# Nanobody mutations against Quercus SEC12-like protein 2

Target, SEC12-like protein 2 from Quercus (possibly a single domain): MNQVLYIAAVTGKGRNIVTWDTKTWKRIGSKTVVRDTILALIVSRDGKLLACGTTQGDVFILNSASKQFRTVVRKAHLGFVTALSFSHDSRALASVSLDSSARMTLIEEKKEAGACS

Starting nanobody, numbered sequentially like the target: EVQLVESGGGLVQPGGSLRLSCAASGFTFSKYIMAWFRQAPGKEREFVAESNPNGGPEYGASVVGRFTMSRDDSKNTVYLQMNSLRAEDTAVYYCAAIDDDSYYYEYEYWGQGTLVTVSS

Predicted complex (target, then binder):
């Protein structure tokens, strides 16, 4: 977690999440995720999830290790997503937009022993 | 039918090297992003590397500097050269592919995997 920094960057083909080593300040990894402009990017407290908001009002959540998508909410807002916050337990994501709306997105698939199916 | 077939896995000692290959068929290779992922027992799948037709390879933080991905469009094949292997590199390695024109880059096609075991 504190060893790396995640940055949304524009490449020739799309938008990457770029990983930087905070000890050396060198780029150490990158992966293309979406063809939209990412305006907000945060990481969950445990470092396992990344959440992004876009100019099109989309909100999406990635597994931080694989960068595979957990959740995509198209048009969560009508305007630019400007801020994101995970709940303390990382089971929900709050998002806000220049359109003055706020939204909660539930992050499913925590599987615990004895949990309901 | 799309097929991705990984090969080259095996047992290797710490500090050793191994080269994986993934042969692809069933799509226009030059239009697809190819990638490597890995999954160790009991762990989440981890991004290892991606190479697209118009850019250089990108790497996950855990392997940068040690692994090199390359692609040979004439053979519809991608490679992963793994150097300085460590016990934590033990995993099933998967090849994956997605159309470069996708809006969300959620990999669509996956191989069956090849096991790499790093052990003394």
């Amino acid at each position: 977690m504190n060893q790396v920094l995640y940055i949304a960057a524009v490449t020739g083909k799309g938008r990457n999440i770029v990983t930087w080593d905070t000890k050396t300040w060198k780029r150490i990894g990158s992966k293309t995720v979406v063809r939209d402009t990412i305006l907000a990017l945060i990481v969950s407290r445990d470092g396992k999830l990344l959440a992004c908001g876009t100019t099109q009002g989309d909100v999406f959540i990635l597994n931080s290790a694989s960068k595979q998508f957990r959740t995509v909410v198209r048009k969560a807002h009508l305007g630019f997503v400007t801020a994101l916050s995970f709940s303390h337990d990382s089971r929900a994501l709050a998002s806000v937009s220049l359109d003055s709306s706020a939204r909660m997105t539930l992050i499913e698939e925590k599987k615990e022993a004895g949990a309901c199916s | 039918e799309v097929q991705l077939v990984e090969s080259g896995g095996g047992l290797v000692q710490p500090g050793g090297s191994l080269r994986l290959s993934c042969a692809a068929s069933g799509f226009t290779f030059s239009k697809y992003i190819m990638a490597w992922f890995r999954q160790a027992p009991g762990k989440e799948r981890e991004f290892v590397a991606e190479s697209n037709p118009n850019g250089g390879p990108e790497y996950g933080a855990s392997v940068v500097g040690r692994f090199t991905m390359s692609r040979d469009d004439s053979k519809n094949t991608v490679y992963l050269q793994m150097n300085s292997l460590r016990a934590e590199d033990t995993a099933v390695y998967y090849c994956a592919a997605i159309d470069d024109d996708s809006y969300y880059y959620e990999y669509e096609y996956w191989g069956q995997g090849t096991l790499v075991t790093v052990s003394s």

All structures and binding effects here were computed, not measured in a laboratory.

## 1. I33L and Y107W

After I33L and Y107W, predicted affinity for the target was far lower. The binder's I33, in CDR1, had made no steady target contact, and its Y107, in CDR3, only grazed target K31. The mutant could not be placed reliably, and those sparse contacts did not explain the loss. The starting nanobody remained the working design.

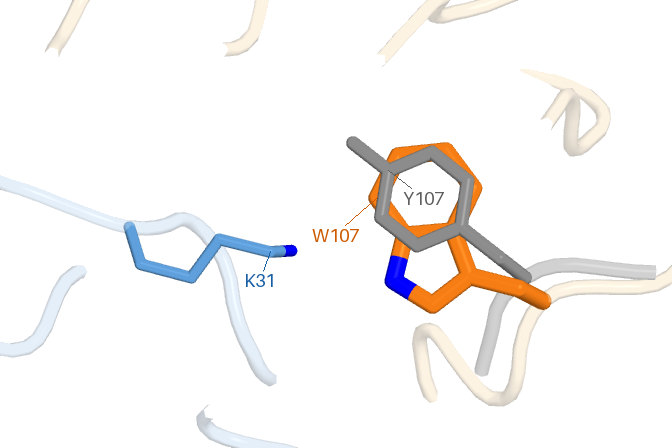
Y107W beside target K31, with the old side chain gray, the new one orange and target residues blue. Dashes in these pictures mark polar contacts in a single prediction; the text counts only contacts that most of the models share.

## 2. Y104W

The mutation Y104W weakened predicted binding relative to the working design. In CDR3, Y104 had nestled among target V34, F60, F69, V72 and R74 and hydrogen-bonded to target D58. Tryptophan is larger and lacks the hydroxyl, so it may have suited neither the largely hydrophobic patch nor its polar edge. Its pose was uncertain, and tyrosine stayed.

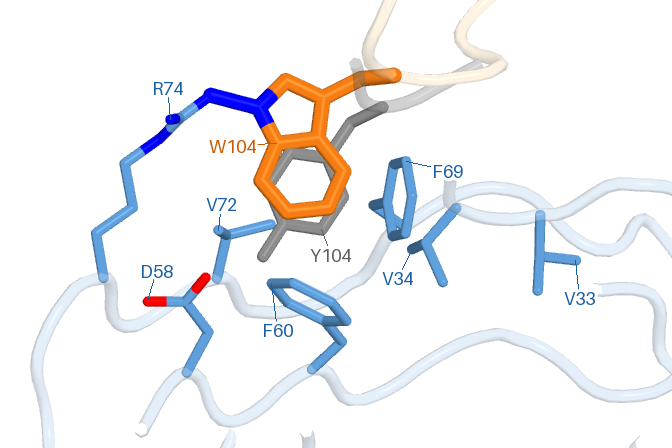
Y104W among target V34, D58, F60, F69, V72 and R74.

## 3. I33S and Y104D

Together, I33S and Y104D seemed highly unfavorable to predicted binding. Aspartate removed the binder's ring from the hydrophobic patch and would have brought a negative charge near target D58. That was a plausible cause, but the model gave no dependable pose and the serine's share was unknown. Both were dropped.

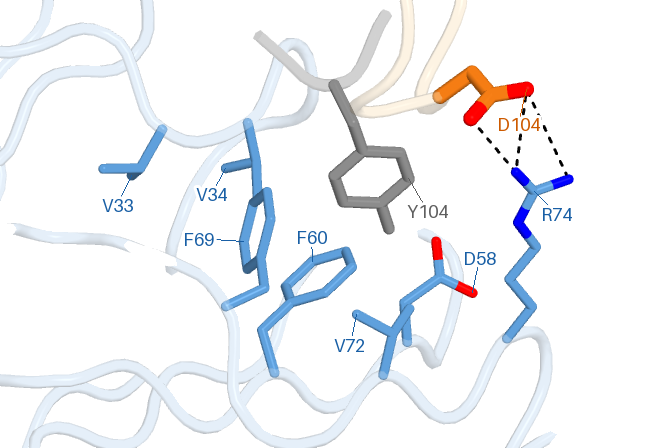
Y104D with target V34, D58, F60, F69, V72 and R74.

## 4. Y59L and Y105W

The binder bearing Y59L and Y105W was predicted to engage the target less tightly than the working design. In CDR2, Y59 had formed a backbone-to-backbone hydrogen bond with target S30. In CDR3, Y105 had formed one with target V33, lain along target T32 through R35 and hydrogen-bonded to R35. Either new side chain might have disturbed this backbone pairing, though the complex was too uncertain to tell. Neither was kept.

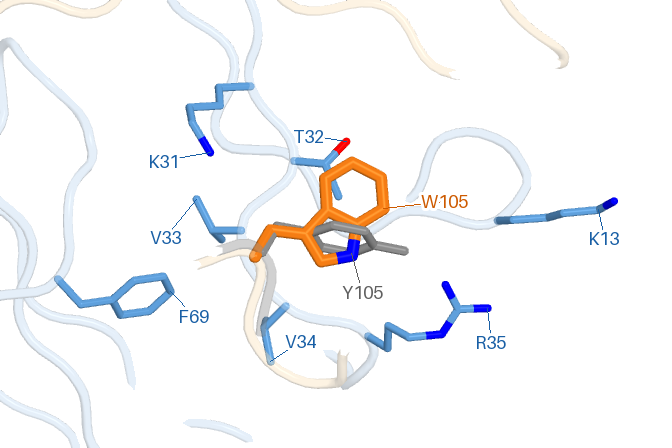
Y105W near target T32, V33, V34 and R35.

## 5. Y103L

With Y103L engineered in, the binder was predicted to be a far looser partner. Y103, in CDR3, had rested against target V34, R35, D36 and R74, pairing backbones with R35 and hydrogen-bonding to D36. Leucine offers neither a flat ring nor a polar tip, which probably mattered on such a charged surface. No trustworthy pose emerged, and tyrosine was retained.

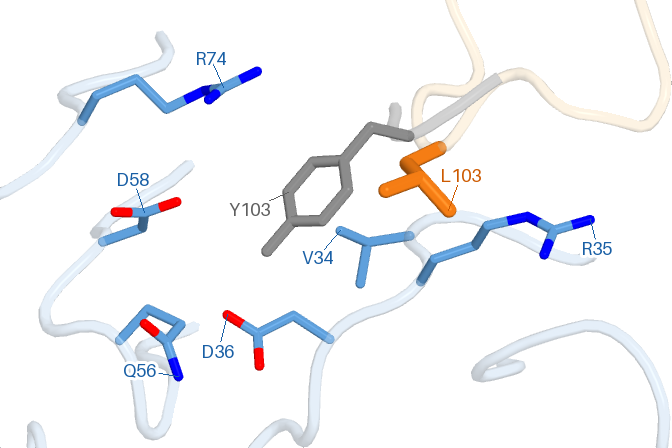
Y103L, overlaid on the earlier design's pose, with target V34, R35, D36 and R74.

## 6. E58Y and Y59F

After E58Y and Y59F, predicted affinity was about the same. The binder's E58, in CDR2, had formed a salt bridge with target R27 and touched target S30. Tyrosine gave up the bridge but lay against target N16 and S30, perhaps an even exchange. The binder's F59 preserved the backbone bond to S30, which needs no side-chain hydroxyl. The working design was left unchanged.

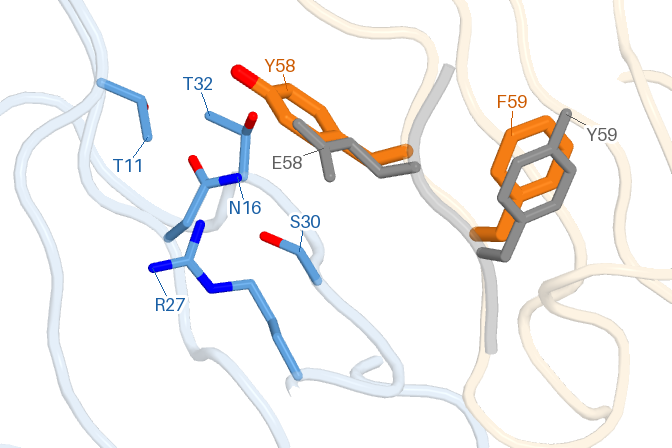
E58Y and Y59F near target N16, R27, S30 and T32.

## 7. Y104F and Y105D

The mutations Y104F and Y105D greatly weakened predicted binding. Phenylalanine kept the binder's ring at 104 but lacked the hydroxyl for target D58, while aspartate removed the ring that had covered target T32 through R35. With two changes and no reliable pose, the costs could not be separated. Both were discarded.

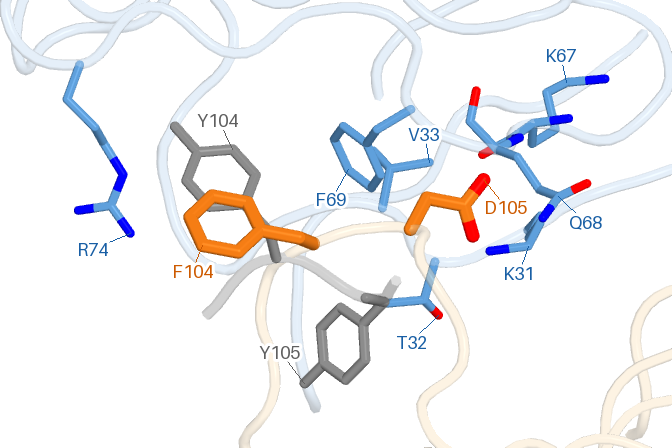
Y104F and Y105D, overlaid on the earlier design's pose, with target T32, V33, F69 and R74.

## 8. Y107H

Y107H seemed strongly unfavorable to predicted binding in the working design. The binder's tyrosine had only brushed target K31, yet replacing it alone left the complex without a convincing arrangement. The contacts did not account for this; Y107 may have helped hold CDR3 in shape. It stayed in place.

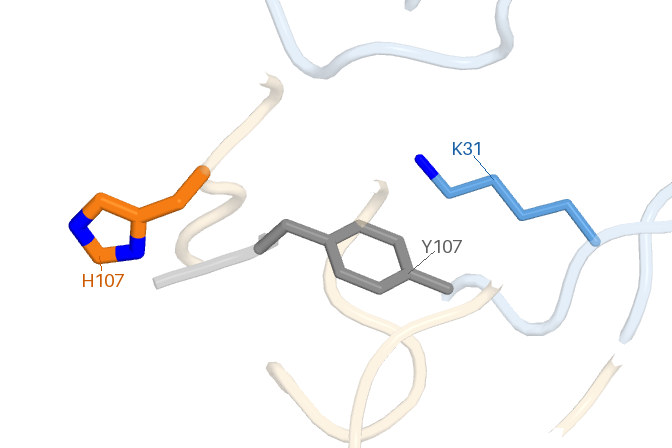
Y107H next to target K31.

## 9. E58S and Y104I

The binder bearing E58S and Y104I was predicted to engage the target far less tightly. Serine could not form the salt bridge to target R27, and isoleucine, although hydrophobic, offered no ring for target F60 and F69 and no hydrogen bond for D58. Losing that bridge had been tolerated in mutant 6, which cast suspicion on Y104I without proving it responsible. The pose was unresolved, and neither mutation was kept.

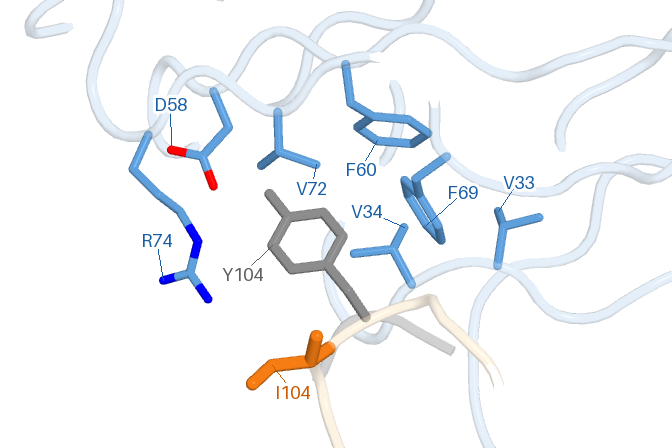
Y104I, overlaid on the earlier design's pose, among target V34, D58, F60, F69, V72 and R74.

## 10. Y103W and E106F

With Y103W and E106F introduced, the binder was expected to be a much looser partner. Tryptophan removed the hydroxyl available to target D36, and phenylalanine replaced a CDR3 glutamate that had leaned on target F69. Two bulkier residues may have crowded the loop, but there was no credible pose to confirm it. The starting sequence remained the working design.

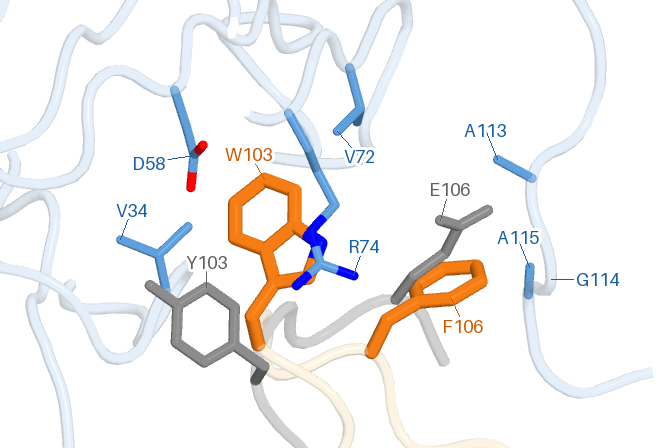
Y103W and E106F with target V34, D58, V72 and R74.

## 11. N52F and Y59F

After N52F and Y59F, predicted affinity was higher. In CDR2, N52 had scarcely reached target K13, whereas phenylalanine settled against K13 and T32, whose side-chain carbons can support a ring. The binder's F59 retained the backbone bond to target S30. Elsewhere, framework R45 gained a backbone bond to target S66, while hydrogen bonds from binder E44 to target N63 and binder E50 to target T32 were lost.

The new ring at 52 was the likelier contributor, since Y59F had also appeared in the neutral mutant 6, but N52F was never tested alone. This mutant became the working design.

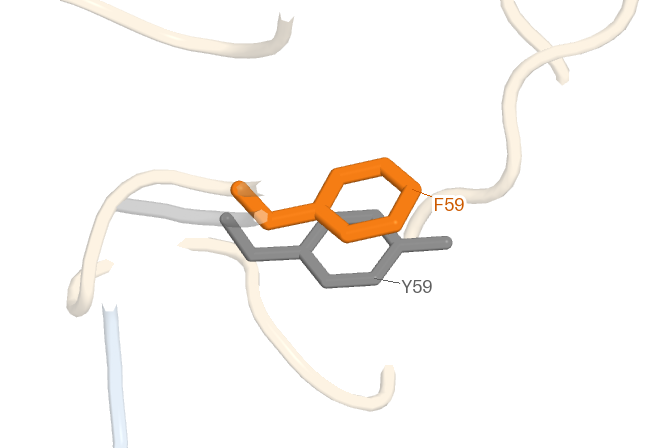
Y59F, with no target residue close enough to be drawn.

## 12. E106D

The mutation E106D improved predicted binding relative to the working design. The binder's aspartate touched target F69 just as the glutamate had, so the contacts did not explain the gain. The same charge on a shorter side chain may simply have fitted CDR3 better. E106D was carried forward.

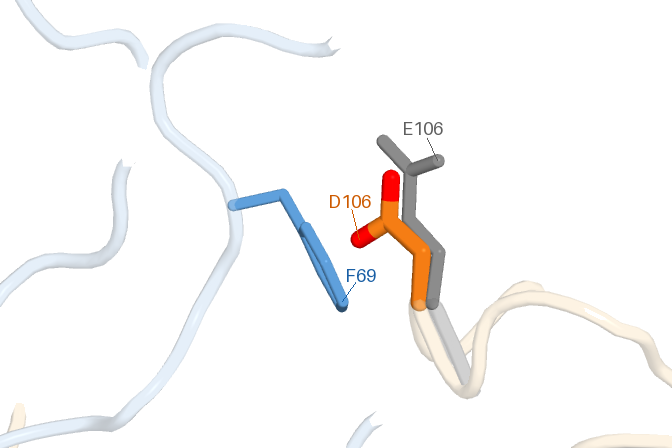
E106D beside target F69.

## 13. Y103D and Y104D

Placed in the working design, Y103D and Y104D seemed very unfavorable to predicted binding. The binder's two tyrosines had covered target V34 and its surroundings and hydrogen-bonded to target D36 and D58, respectively. Aspartates would have stripped away that cover and set acid against acid, probably causing repulsion. The mutant found no well-defined pose and was set aside.

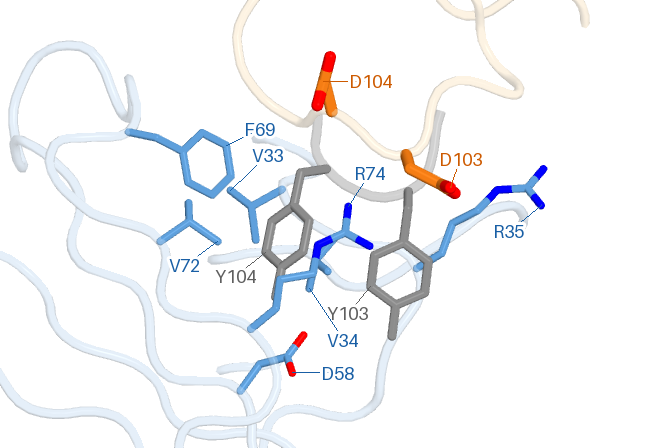
Y103D and Y104D, overlaid on the earlier design's pose, with target V34, R35, D58, F69 and R74.

## 14. I33S and I98L

The binder bearing I33S and I98L was predicted to engage the target more tightly than the working design. Neither position, in CDR1 and CDR3 respectively, held a steady target contact before or after. Instead, binder Y107 gained a hydrogen bond to target K31, and binder E58 came against that lysine. The salt bridge to target R35 passed from binder D101 to D100, and binder E50 lost its packing with K31 and its bond to the target's T32 backbone.

The pair probably acted indirectly by letting the loops resettle, and neither could be credited alone. Both joined the working design. This tolerance of I33S also pointed toward Y104D as the problem in mutant 3.

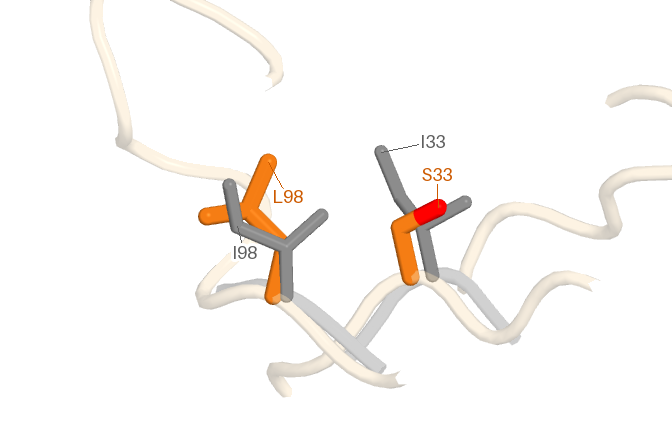
I33S and I98L, with no target residue near enough to be drawn.

## 15. S102K and Y105D

With S102K and Y105D built in, the binder was predicted to be a far looser partner. S102, in CDR3, had made a backbone hydrogen bond with target R35, and lysine would have brought a like charge near that arginine. Aspartate again removed the binder's ring from target T32 and V33. Either could have hurt, and the placement was too doubtful to decide. Neither was adopted.

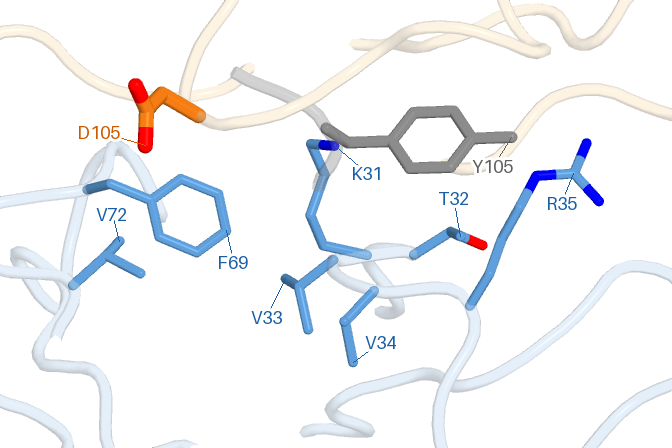
Y105D, overlaid on the earlier design's pose, near target T32, V33, V34 and R35.

## 16. Y105N

After Y105N, predicted affinity was lower. Asparagine still touched target T32 and V33, kept the backbone pairing with V33 and added a hydrogen bond to T32's backbone. However, binder F52 lost contact with target K13, and the salt bridge to target R35 reverted from binder D100 to D101. The tyrosine's size and shape may have supported its neighbors in a way that an extra hydrogen bond could not replace. Y105 was retained.

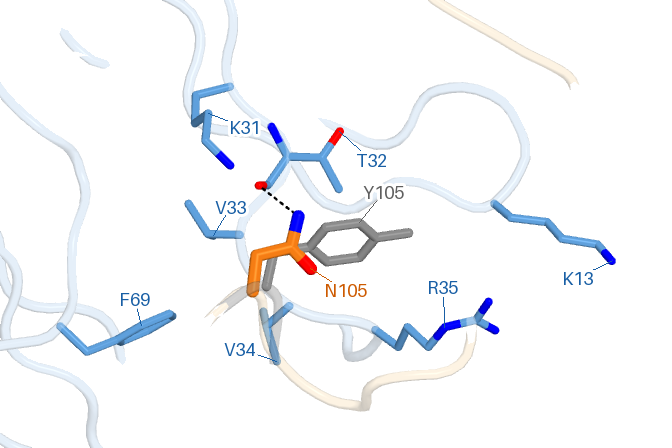
Y105N with target K13, T32, V33, V34 and R35.

## What the target wants from a binder

The best design was mutant 14, carrying I33S, N52F, Y59F, I98L and E106D. It had a confidently modelled interface and far better predicted binding than the start.

Final nanobody: EVQLVESGGGLVQPGGSLRLSCAASGFTFSKYSMAWFRQAPGKEREFVAESFPNGGPEFGASVVGRFTMSRDDSKNTVYLQMNSLRAEDTAVYYCAALDDDSYYYDYEYWGQGTLVTVSS

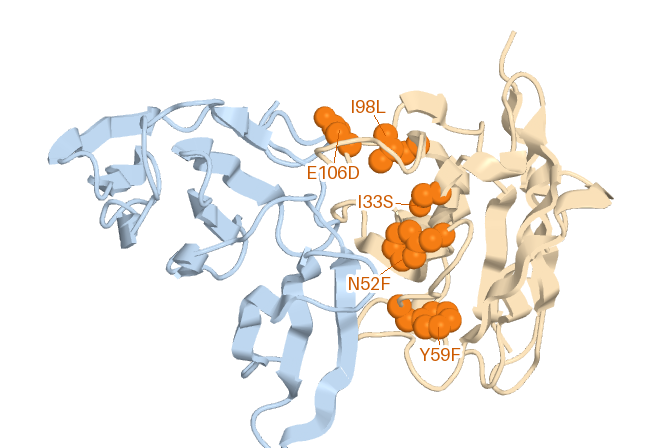
The whole final complex, with the target pale blue, the binder pale orange and side chains that differ from the start as orange spheres.

The predictions favored a CDR3 with three consecutive tyrosines: Y103 pairing with the target's R35 backbone and bonding to D36, Y104 covering the hydrophobic patch and bonding to target D58, and Y105 pairing with the target's V33 backbone. They also favored tyrosine at 107, beside target K31, and aspartate over glutamate at 106.

Around this core, the favored design met target K13, R35 and K31 with the binder's acidic D100 and E50, laid F52 against target K13 and T32, and paired the backbone of F59 with target S30. Framework F37, R45, F47 and W110 contacted the target's A65–Q68 loop, although they were never varied.

The predictions argued against replacing any of the four tyrosines, whether with larger, smaller or acidic residues, though many such changes were tested only in pairs. The room for predicted gains lay around that core, in CDR2, at 106 and in loop residues with no steady target contact.